# Shaping a minibinder for a Paenibacillus DUF1330 protein

The target is a DUF1330 domain-containing protein from Paenibacillus, and the sequence used here may represent just one domain of it.

Target sequence: MVWVLVTMTPNEQEPEALERYKERAKTVRDEYGAKAFRRWDAEERLVGSFPDTSIRLLQFDSEEQVKGWLEDPRYAEVVPDREKAFSSVTVTILRDLDEKAVR

The binder is a helical miniprotein of 82 residues.

Starting sequence: SLSEAERAEQKAEFRELISNRADYFKERLKAAGKLSDAQVDSIINSMRTAFHARIDSLENPTEDDVEAMYDTFETVVNALAQ

Modelled complex:
């Protein structure tokens, strides 16, 4: 099991690009076993900088599935709409430092 | 205000979040070894079904409603994982 942090900042000037991206991206992501686990909005930045306003935590069975999703040609087809729909997007695999090993 | 279609899409999204959390809790409870796999599935599936029904019954469910469901889920799961 791996955790994936997705952060993004919507471009409110491009609602149609967001609509086209969301459905197609979700279809591909779901075939790789993505599970939306939790979501946040960044409410207030107190110290330092954080690039995005929308924060999603996804769960996948493996890092291979995460990379498969992002490398899939069908995902590449939606990247132009993603670039219109968002001014910033990040996808990061997280290592849970507090997760106890199966023992 | 949300259209009927937008409200249905939001409810579908909330149901998906609850289902994914349920699947995570099934894995946790099975790994804890306190209950059989069948007991875990029965308890968690019953909670998921009840939460889905509540989402469907609310006219305008909010993020706060989903968070309260998470809190209830976590409380029950933590008690069973003892």
């Amino acid at each position: 099991m791996v955790w994936v942090l997705v952060t993004m900042t919507p471009n409110e000037q491009e609602p149609e690009a967001l609509e086209r991206y969301k459905e197609r991206a979700k279809t591909v992501r779901d075939e790789y076993g993505a599970k939306a686990f939790r979501r946040w909005d960044a409410e207030e930045r107190l110290v330092g900088s954080f690039p995005d306003t929308s924060i999603r935590l996804l769960q996948f069975d493996s890092e291979e599935q995460v990379k498969g999703w992002l490398e899939d040609p069908r995902y590449a087809e939606v990247v132009p709409d993603r670039e219109k729909a968002f001014s910033s997007v990040t996808v990061t695999i997280l290592r849970d430092l507090d997760e106890k090993a199966v023992r | 205000s949300l259209s009927e279609a937008e409200r249905a899409e939001q409810k579908a999204e909330f149901r998906e979040l609850i289902s994914n959390r349920a699947d995570y809790f099934k894995e946790r409870l099975k790994a804890a070894g306190k209950l059989s796999d069948a007991q875990v599935d029965s308890i968690i599936n019953s909670m998921r079904t009840a939460f889905h029904a509540r989402i469907d019954s609310l006219e305008n469910p909010t993020e706060d409603d989903v968070e309260a469901m998470y809190d209830t889920f976590e409380t029950v799961v933590n008690a069973l994982a003892q």

The site on the target includes a stretch of strand made of Lys35, Ala36, Phe37, Arg38 and Arg39. Other strands contribute Met1 and Trp3, and helices supply Lys22, Lys26 and Asp30. The binder meets this surface with its helices 1 and 3.

All structures and binding effects here come from computation, not from experiment. Each step makes substitutions in the binder and is compared with the reference, the best design up to that point.

## Around the target's Phe37 and Arg39

Step 1. What happens when Tyr24, in helix 1, is changed to Gln?

Result: Predicted binding is reduced. The tyrosine lies against the target's Met1, Trp3 and Phe37, and with glutamine the model cannot place the binder reliably. A flexible, polar amide is probably a poor replacement for a broad ring on this nonpolar patch.

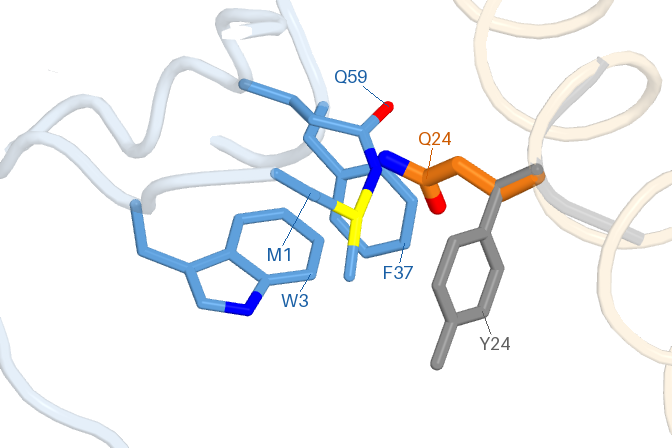
Tyr24 to Gln, overlaid on the reference pose near Met1, Trp3 and Phe37, with the old side chain gray, the new one orange and target residues blue. Each close-up shows one of several predicted models, with close polar atoms joined by dashes; the description keeps to bonds found in a majority of the models.

Step 2. How does the design respond to Glu63 to Val, in helix 3?

Result: The variant is less likely to bind, by the model. Glu63 forms a salt bridge, a pairing of opposite charges, with the target's Arg39. Valine has no charge to offer, which may be why the binder's position becomes uncertain.

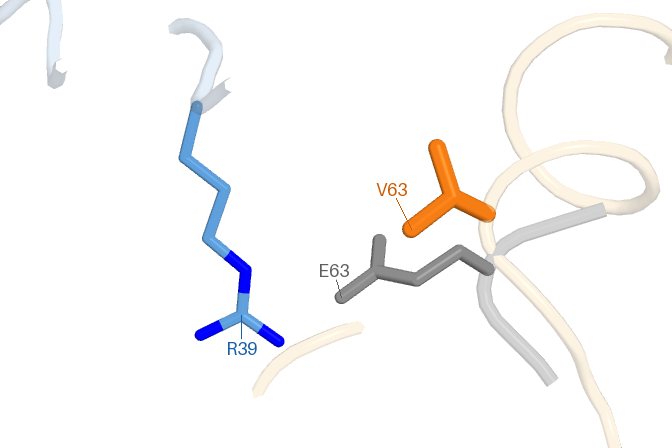
Glu63 to Val, with the target's Arg39.

Step 3. What comes of combining Glu4 to Ala with Arg21 to Phe, both in helix 1?

Result: Predicted binding is essentially unchanged, and the reference stays. Position 4 has no lasting contact with the target in either form. Arg21 rests on the target's Phe37 and hydrogen-bonds to its backbone, but sits near the like charge of Arg38. Phenylalanine keeps the packing while giving up both bond and charge, and the binder's Leu17 and Tyr70 now also touch Phe37. The gains and losses may cancel.

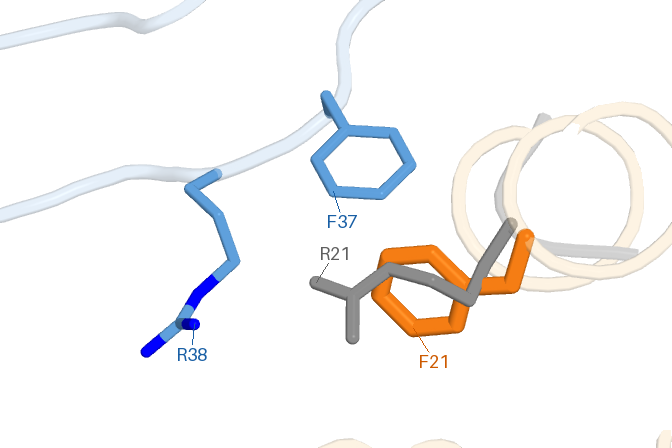
Arg21 to Phe, with the target's Phe37 and Arg38.

Step 4. What does Leu17 to Ile do in helix 1?

Result: This substitution is expected to enhance affinity, and the variant becomes the reference. Leucine touches the target's Ala36 and Arg39, while isoleucine reaches Phe37 as well. The binder's Glu13 gains a salt bridge to Arg56 and its Phe14 settles against Arg39, though its Asp23 loses a salt bridge to Lys35. Isoleucine has the same size as leucine but branches nearer the backbone, a shape that seems to seat the helix better on the strand.

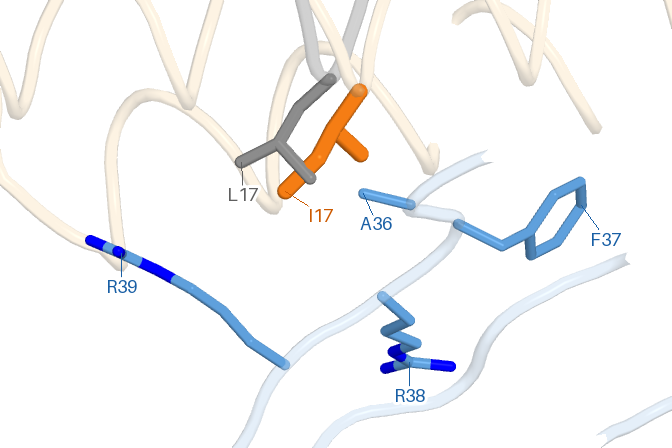
Leu17 to Ile, with the target's Ala36, Phe37, Arg38 and Arg39.

## The binder's polar and charged side chains

Step 5. With Ile17 in place, what follows from Asn20 to Ser in helix 1?

Result: Predicted binding is sharply reduced. Asn20 leans on the target's Lys35 and hydrogen-bonds to the backbone of Ala36. The serine variant has no dependable placement. Serine can also form hydrogen bonds, but it is shorter and may be unable to serve both partners at once.

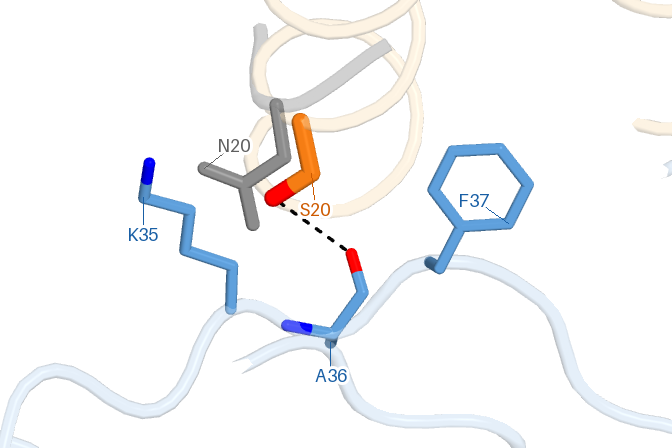
Asn20 to Ser, with the target's Lys35, Ala36 and Phe37.

Step 6. What if Glu13 to Lys, in helix 1, comes together with Glu67 to Arg, in helix 3?

Result: The pair is predicted to be very harmful. Glu13 forms salt bridges with the target's Arg39 and Arg56, and Glu67 forms one with Arg38. Both substitutions put positive charge where arginines await it, and the modelled complex becomes uncertain. Repulsion is a likely cause, though the share of each substitution is unknown.

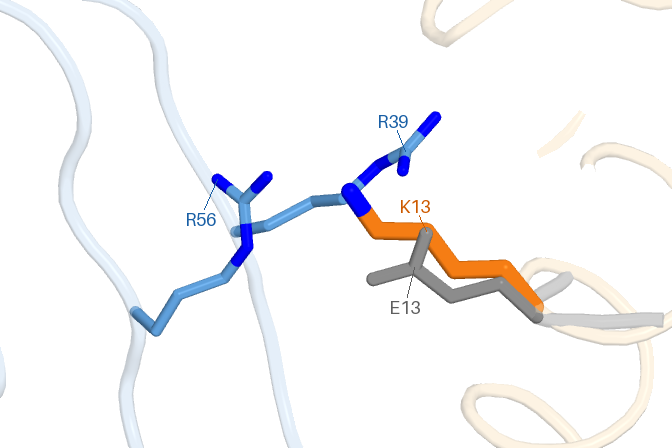
Glu13 to Lys, overlaid on the reference pose by the target's Arg39 and Arg56.

Step 7. How do Glu9 to Asp and Tyr24 to Ala fare together in helix 1?

Result: The variant is far inferior by the score. In the reference, Glu9 pairs with the target's Lys22 and Tyr24 covers the nonpolar patch. Aspartate keeps the charge with less reach, alanine removes the ring, and no trustworthy arrangement emerges. Step 1 makes the missing ring a suspect, but the shorter acid may contribute.

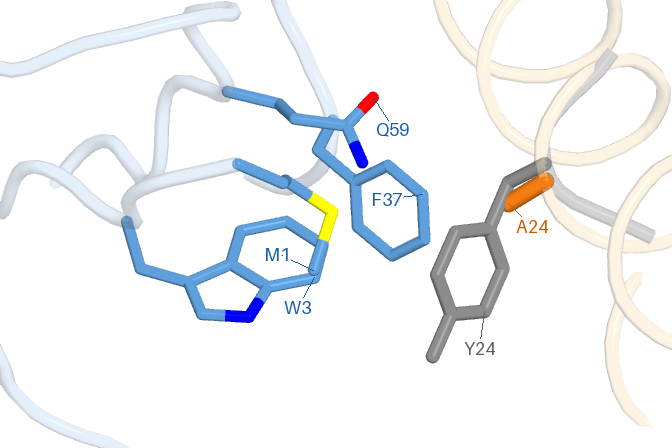
Tyr24 to Ala, overlaid on the reference pose by the target's Met1, Trp3 and Phe37.

Step 8. What is the effect of Glu9 to Leu with Glu16 to Gln, also in helix 1?

Result: Together they are expected to reduce affinity greatly. These glutamates form salt bridges with the target's Lys22 and Lys26, respectively, and without them the model is unsure where the binder sits. Glu16 also lies near the target's negative Asp30, but any relief from that repulsion appears too small to offset the two substitutions.

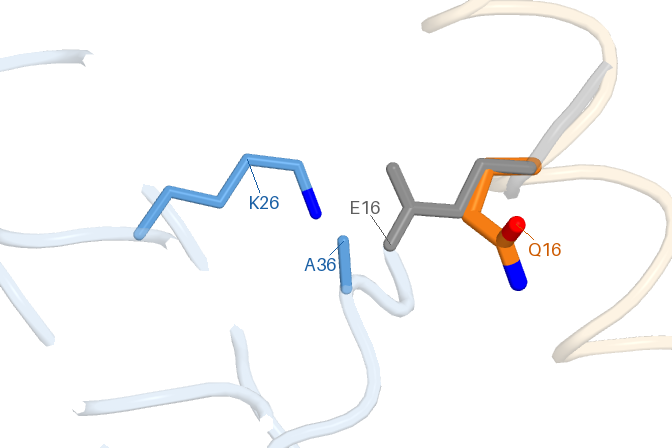
Glu16 to Gln, overlaid on the reference pose by the target's Lys26 and Ala36.

## The middle of helix 1

Step 9. What do Ile17 to Val and Arg21 to Lys do as a pair?

Result: Predicted binding is reduced. Valine, one carbon smaller, only grazes the target's Ala36 to Arg39, where isoleucine makes firm contacts. Lys21 still rests on Phe37 and still brings positive charge near Arg38.

The contacts at the end of the target chain also shift. The binder's Lys21, Glu67 and Asp71 engage Arg103, while its Arg28 and Val77 leave Val102. Looser packing at position 17 is a plausible cause of the decline, but it is not isolated here.

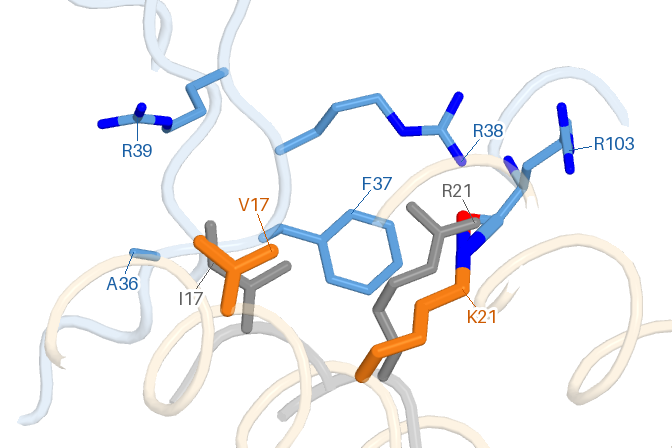
Ile17 to Val and Arg21 to Lys, with the target's Ala36 to Arg39 and Arg103.

Step 10. Where does Asn20 to Tyr lead?

Result: The design is much less likely to bind, by the model. Asparagine's contacts with the target's Lys35 and the Ala36 backbone give way to an uncertain pose. Tyrosine may be too bulky to sit so close to the strand. With both a smaller and a larger residue faring poorly, the position seems to need a particular fit.

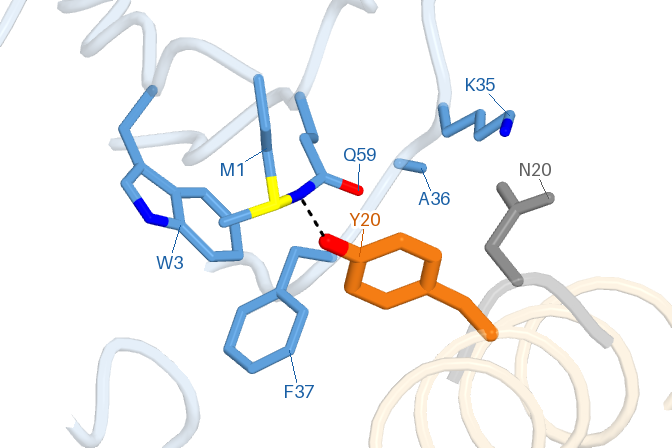
Asn20 to Tyr, with target residues including Lys35, Ala36 and Phe37.

Step 11. What about Tyr24 to Val?

Result: This substitution is predicted to be strongly harmful. Valine is nonpolar, like the target's Met1, Trp3 and Phe37 that the tyrosine covers, yet the binder finds no convincing position. Taken with the glutamine and alanine variants, this suggests that the patch needs a large, flat surface, and that nonpolar character alone is not enough.

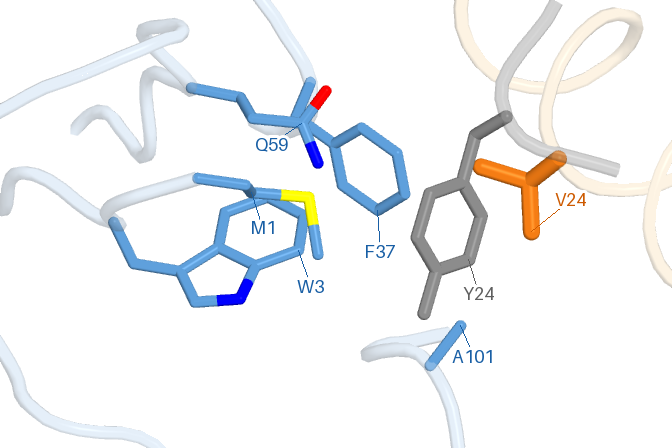
Tyr24 to Val, with target residues including Met1, Trp3 and Phe37.

## The acidic stretch of helix 1 and its neighbors

Step 12. How does the binder take Glu13 to Ala, in helix 1, along with Val77 to Ile, in helix 3?

Result: The variant is inferior by the score. Alanine cannot reproduce Glu13's salt bridges to the target's Arg39 and Arg56, and isoleucine adds bulk where Val77 touches the target's Val102. The resulting pose is unreliable. The missing charge is the more obvious explanation, although either substitution could matter.

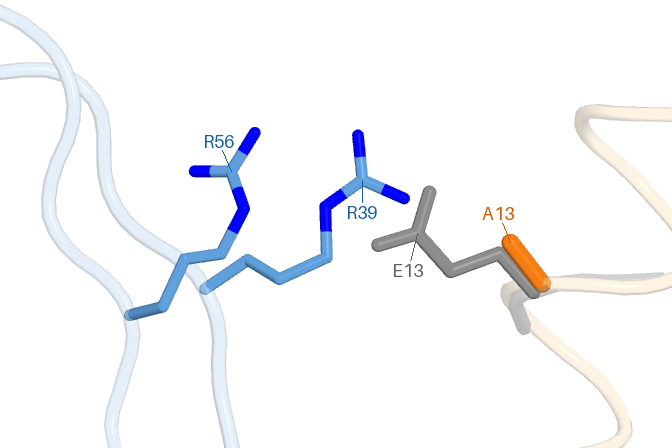
Glu13 to Ala, with the target's Arg39 and Arg56.

Step 13. What happens with Glu16 to Trp?

Result: A large drop in affinity is expected. The acid that pairs with the target's Lys26 becomes a big, uncharged ring system, and the model no longer settles on a complex. Crowding may play a part, but loss of the salt bridge is what this variant shares with the glutamine variant of step 8.

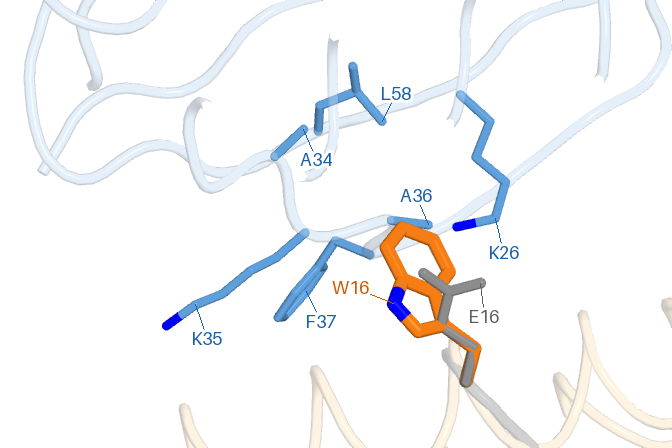
Glu16 to Trp, overlaid on the reference pose by target residues including Lys26, Lys35 and Ala36.

Step 14. What do Glu9 to Asp and Glu13 to Ala give when combined?

Result: Predicted binding is greatly reduced. One substitution shortens the partner of the target's Lys22, and the other removes the partner of Arg39 and Arg56. The binder's placement is again in doubt. Both substitutions have appeared in other unfavorable pairs, but neither is tested alone, so their effects cannot be separated.

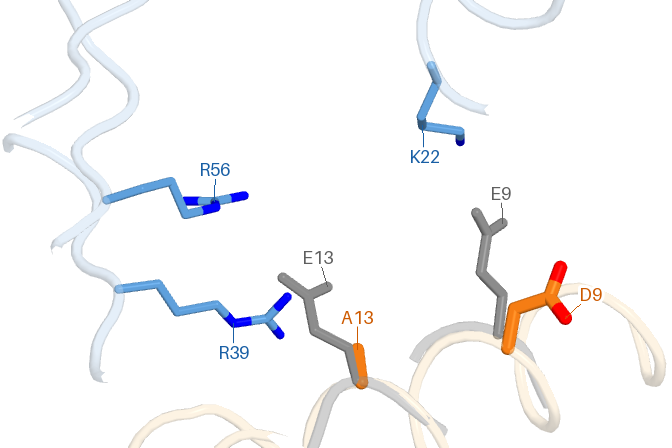
Glu9 to Asp and Glu13 to Ala, overlaid on the reference pose by the target's Lys22, Arg39 and Arg56.

Step 15. How does Gln10 to Met with Ile17 to Arg turn out?

Result: This variant is less likely to bind, by the model. Gln10 only brushes the target's Arg39, whereas Ile17 fits against Ala36, Phe37 and Arg39. No clear binding arrangement remains after the change. A long, positive side chain at 17 probably suits neither the nonpolar contact nor the neighboring arginines, though the methionine's role is unknown.

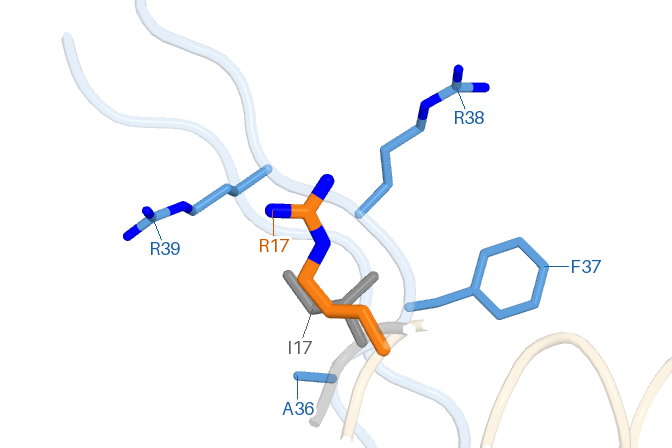
Ile17 to Arg, with the target's Ala36, Phe37, Arg38 and Arg39.

## Along helices 1 and 3

Step 16. What do we get from Arg21 to Gln, in helix 1, with Glu63 to Asp, in helix 3?

Result: Predicted binding is greatly improved, and this variant becomes the reference. Gln21 keeps the contact with the target's Phe37, hydrogen-bonds to its backbone and brings no positive charge near Arg38. Asp63 keeps the salt bridge to Arg39 and also packs against it. The binder's Tyr70 gains contact with Phe37, while Ile17 draws away from Phe37 and Arg39, and Glu13 stops packing on Arg39.

Removing the charge at 21 may not be the whole explanation, since the phenylalanine variant of step 3 does that with no net gain. A neutral hydrogen-bonding group at 21 and a snugger acid at 63 could both help, and neither can take sole credit.

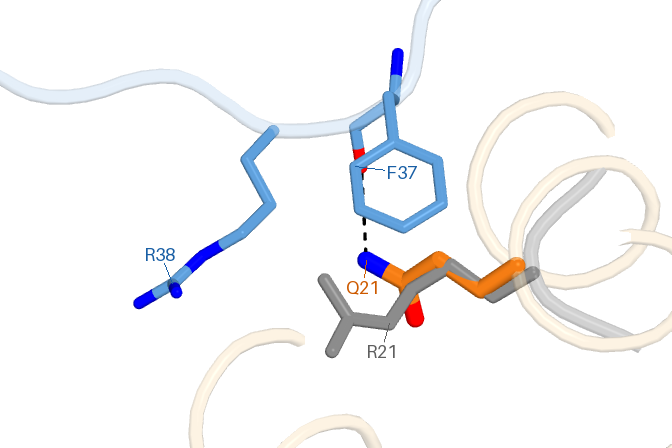
Arg21 to Gln, with the target's Phe37 and Arg38.

Step 17. On this reference, what do Asn20 to Ser and Glu67 to Lys do?

Result: The variant is much inferior by the score. Ser20 keeps the hydrogen bond to the target's Ala36 backbone but trades Lys35 for Phe37. Lys67 holds no lasting contact, so the salt bridge to Arg38 is gone. New contacts from the binder's Glu13 to Arg39, Ile17 to Phe37 and Asp23 to Lys35 do not rescue the prediction. Step 5 implicates the serine, and the charge reversal may add to the cost.

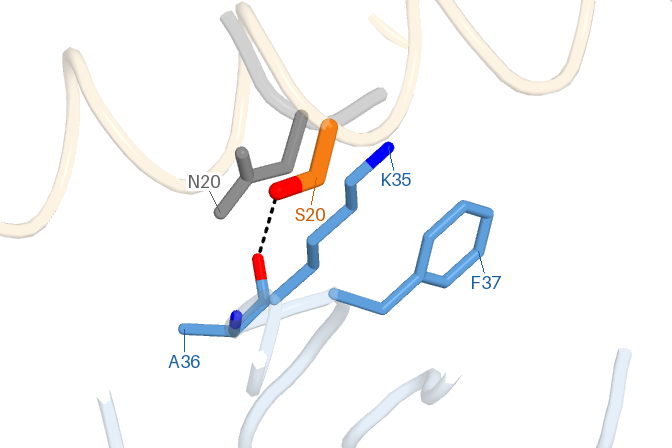
Asn20 to Ser, with the target's Lys35, Ala36 and Phe37.

Step 18. What is the effect of Gln10 to Asn with Ala31 to Lys, both in helix 1?

Result: The pair is predicted to be harmless, with no clear benefit, and the reference stays. Neither position makes a persistent contact with the target before or after, which probably explains the indifference.

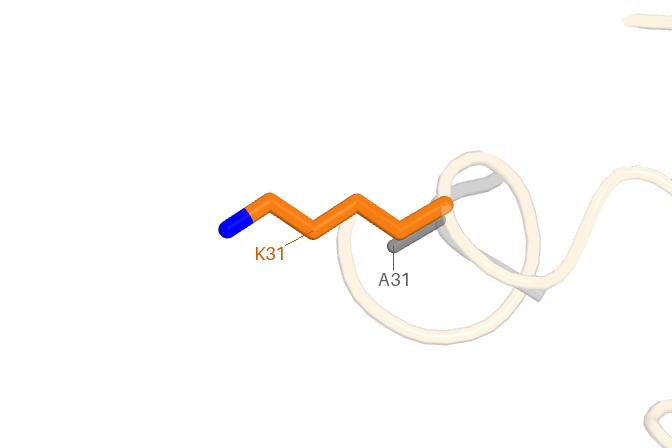
Ala31 to Lys, with no target residue near enough to be drawn.

## The interface as a whole

The best design is the one from step 16, carrying Leu17 to Ile, Arg21 to Gln and Glu63 to Asp. By the model, it is far more likely to bind than the starting design, and its interface is predicted with confidence.

Final sequence: SLSEAERAEQKAEFREIISNQADYFKERLKAAGKLSDAQVDSIINSMRTAFHARIDSLENPTDDDVEAMYDTFETVVNALAQ

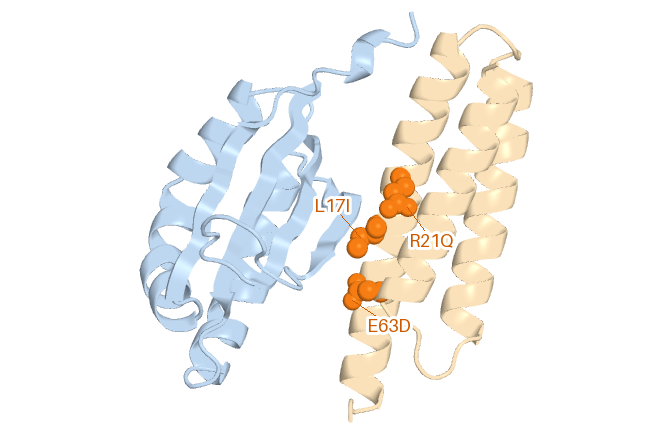
The final complex, with the target pale blue, the binder pale orange and the side chains that differ from the start as orange spheres.

What, then, does this target want from a binder? The predictions favor acids facing its positive residues: Glu9 for Lys22, Glu16 for Lys26, Glu13 and Asp63 for Arg39, and Glu67 for Arg38. Every variant that neutralizes or reverses one of these positions fares worse, although most carry a second substitution.

Along the target's strand, the predictions favor a close fit. The binder's Ile17 supplies a compact, branched side chain against Ala36, and Asn20 and Gln21 offer neutral amides to the backbone of Ala36 and Phe37. Tyr24 lays a broad ring over Trp3 and Phe37, while Phe14 rests on Arg39 and Tyr70 on Phe37 and Arg38.

The predictions argue against giving up the ring at 24, shrinking or greatly enlarging the side chain at 20, and placing positive charge opposite the target's arginines. Positions 4, 10 and 31, which make little or no contact, appear to leave more freedom.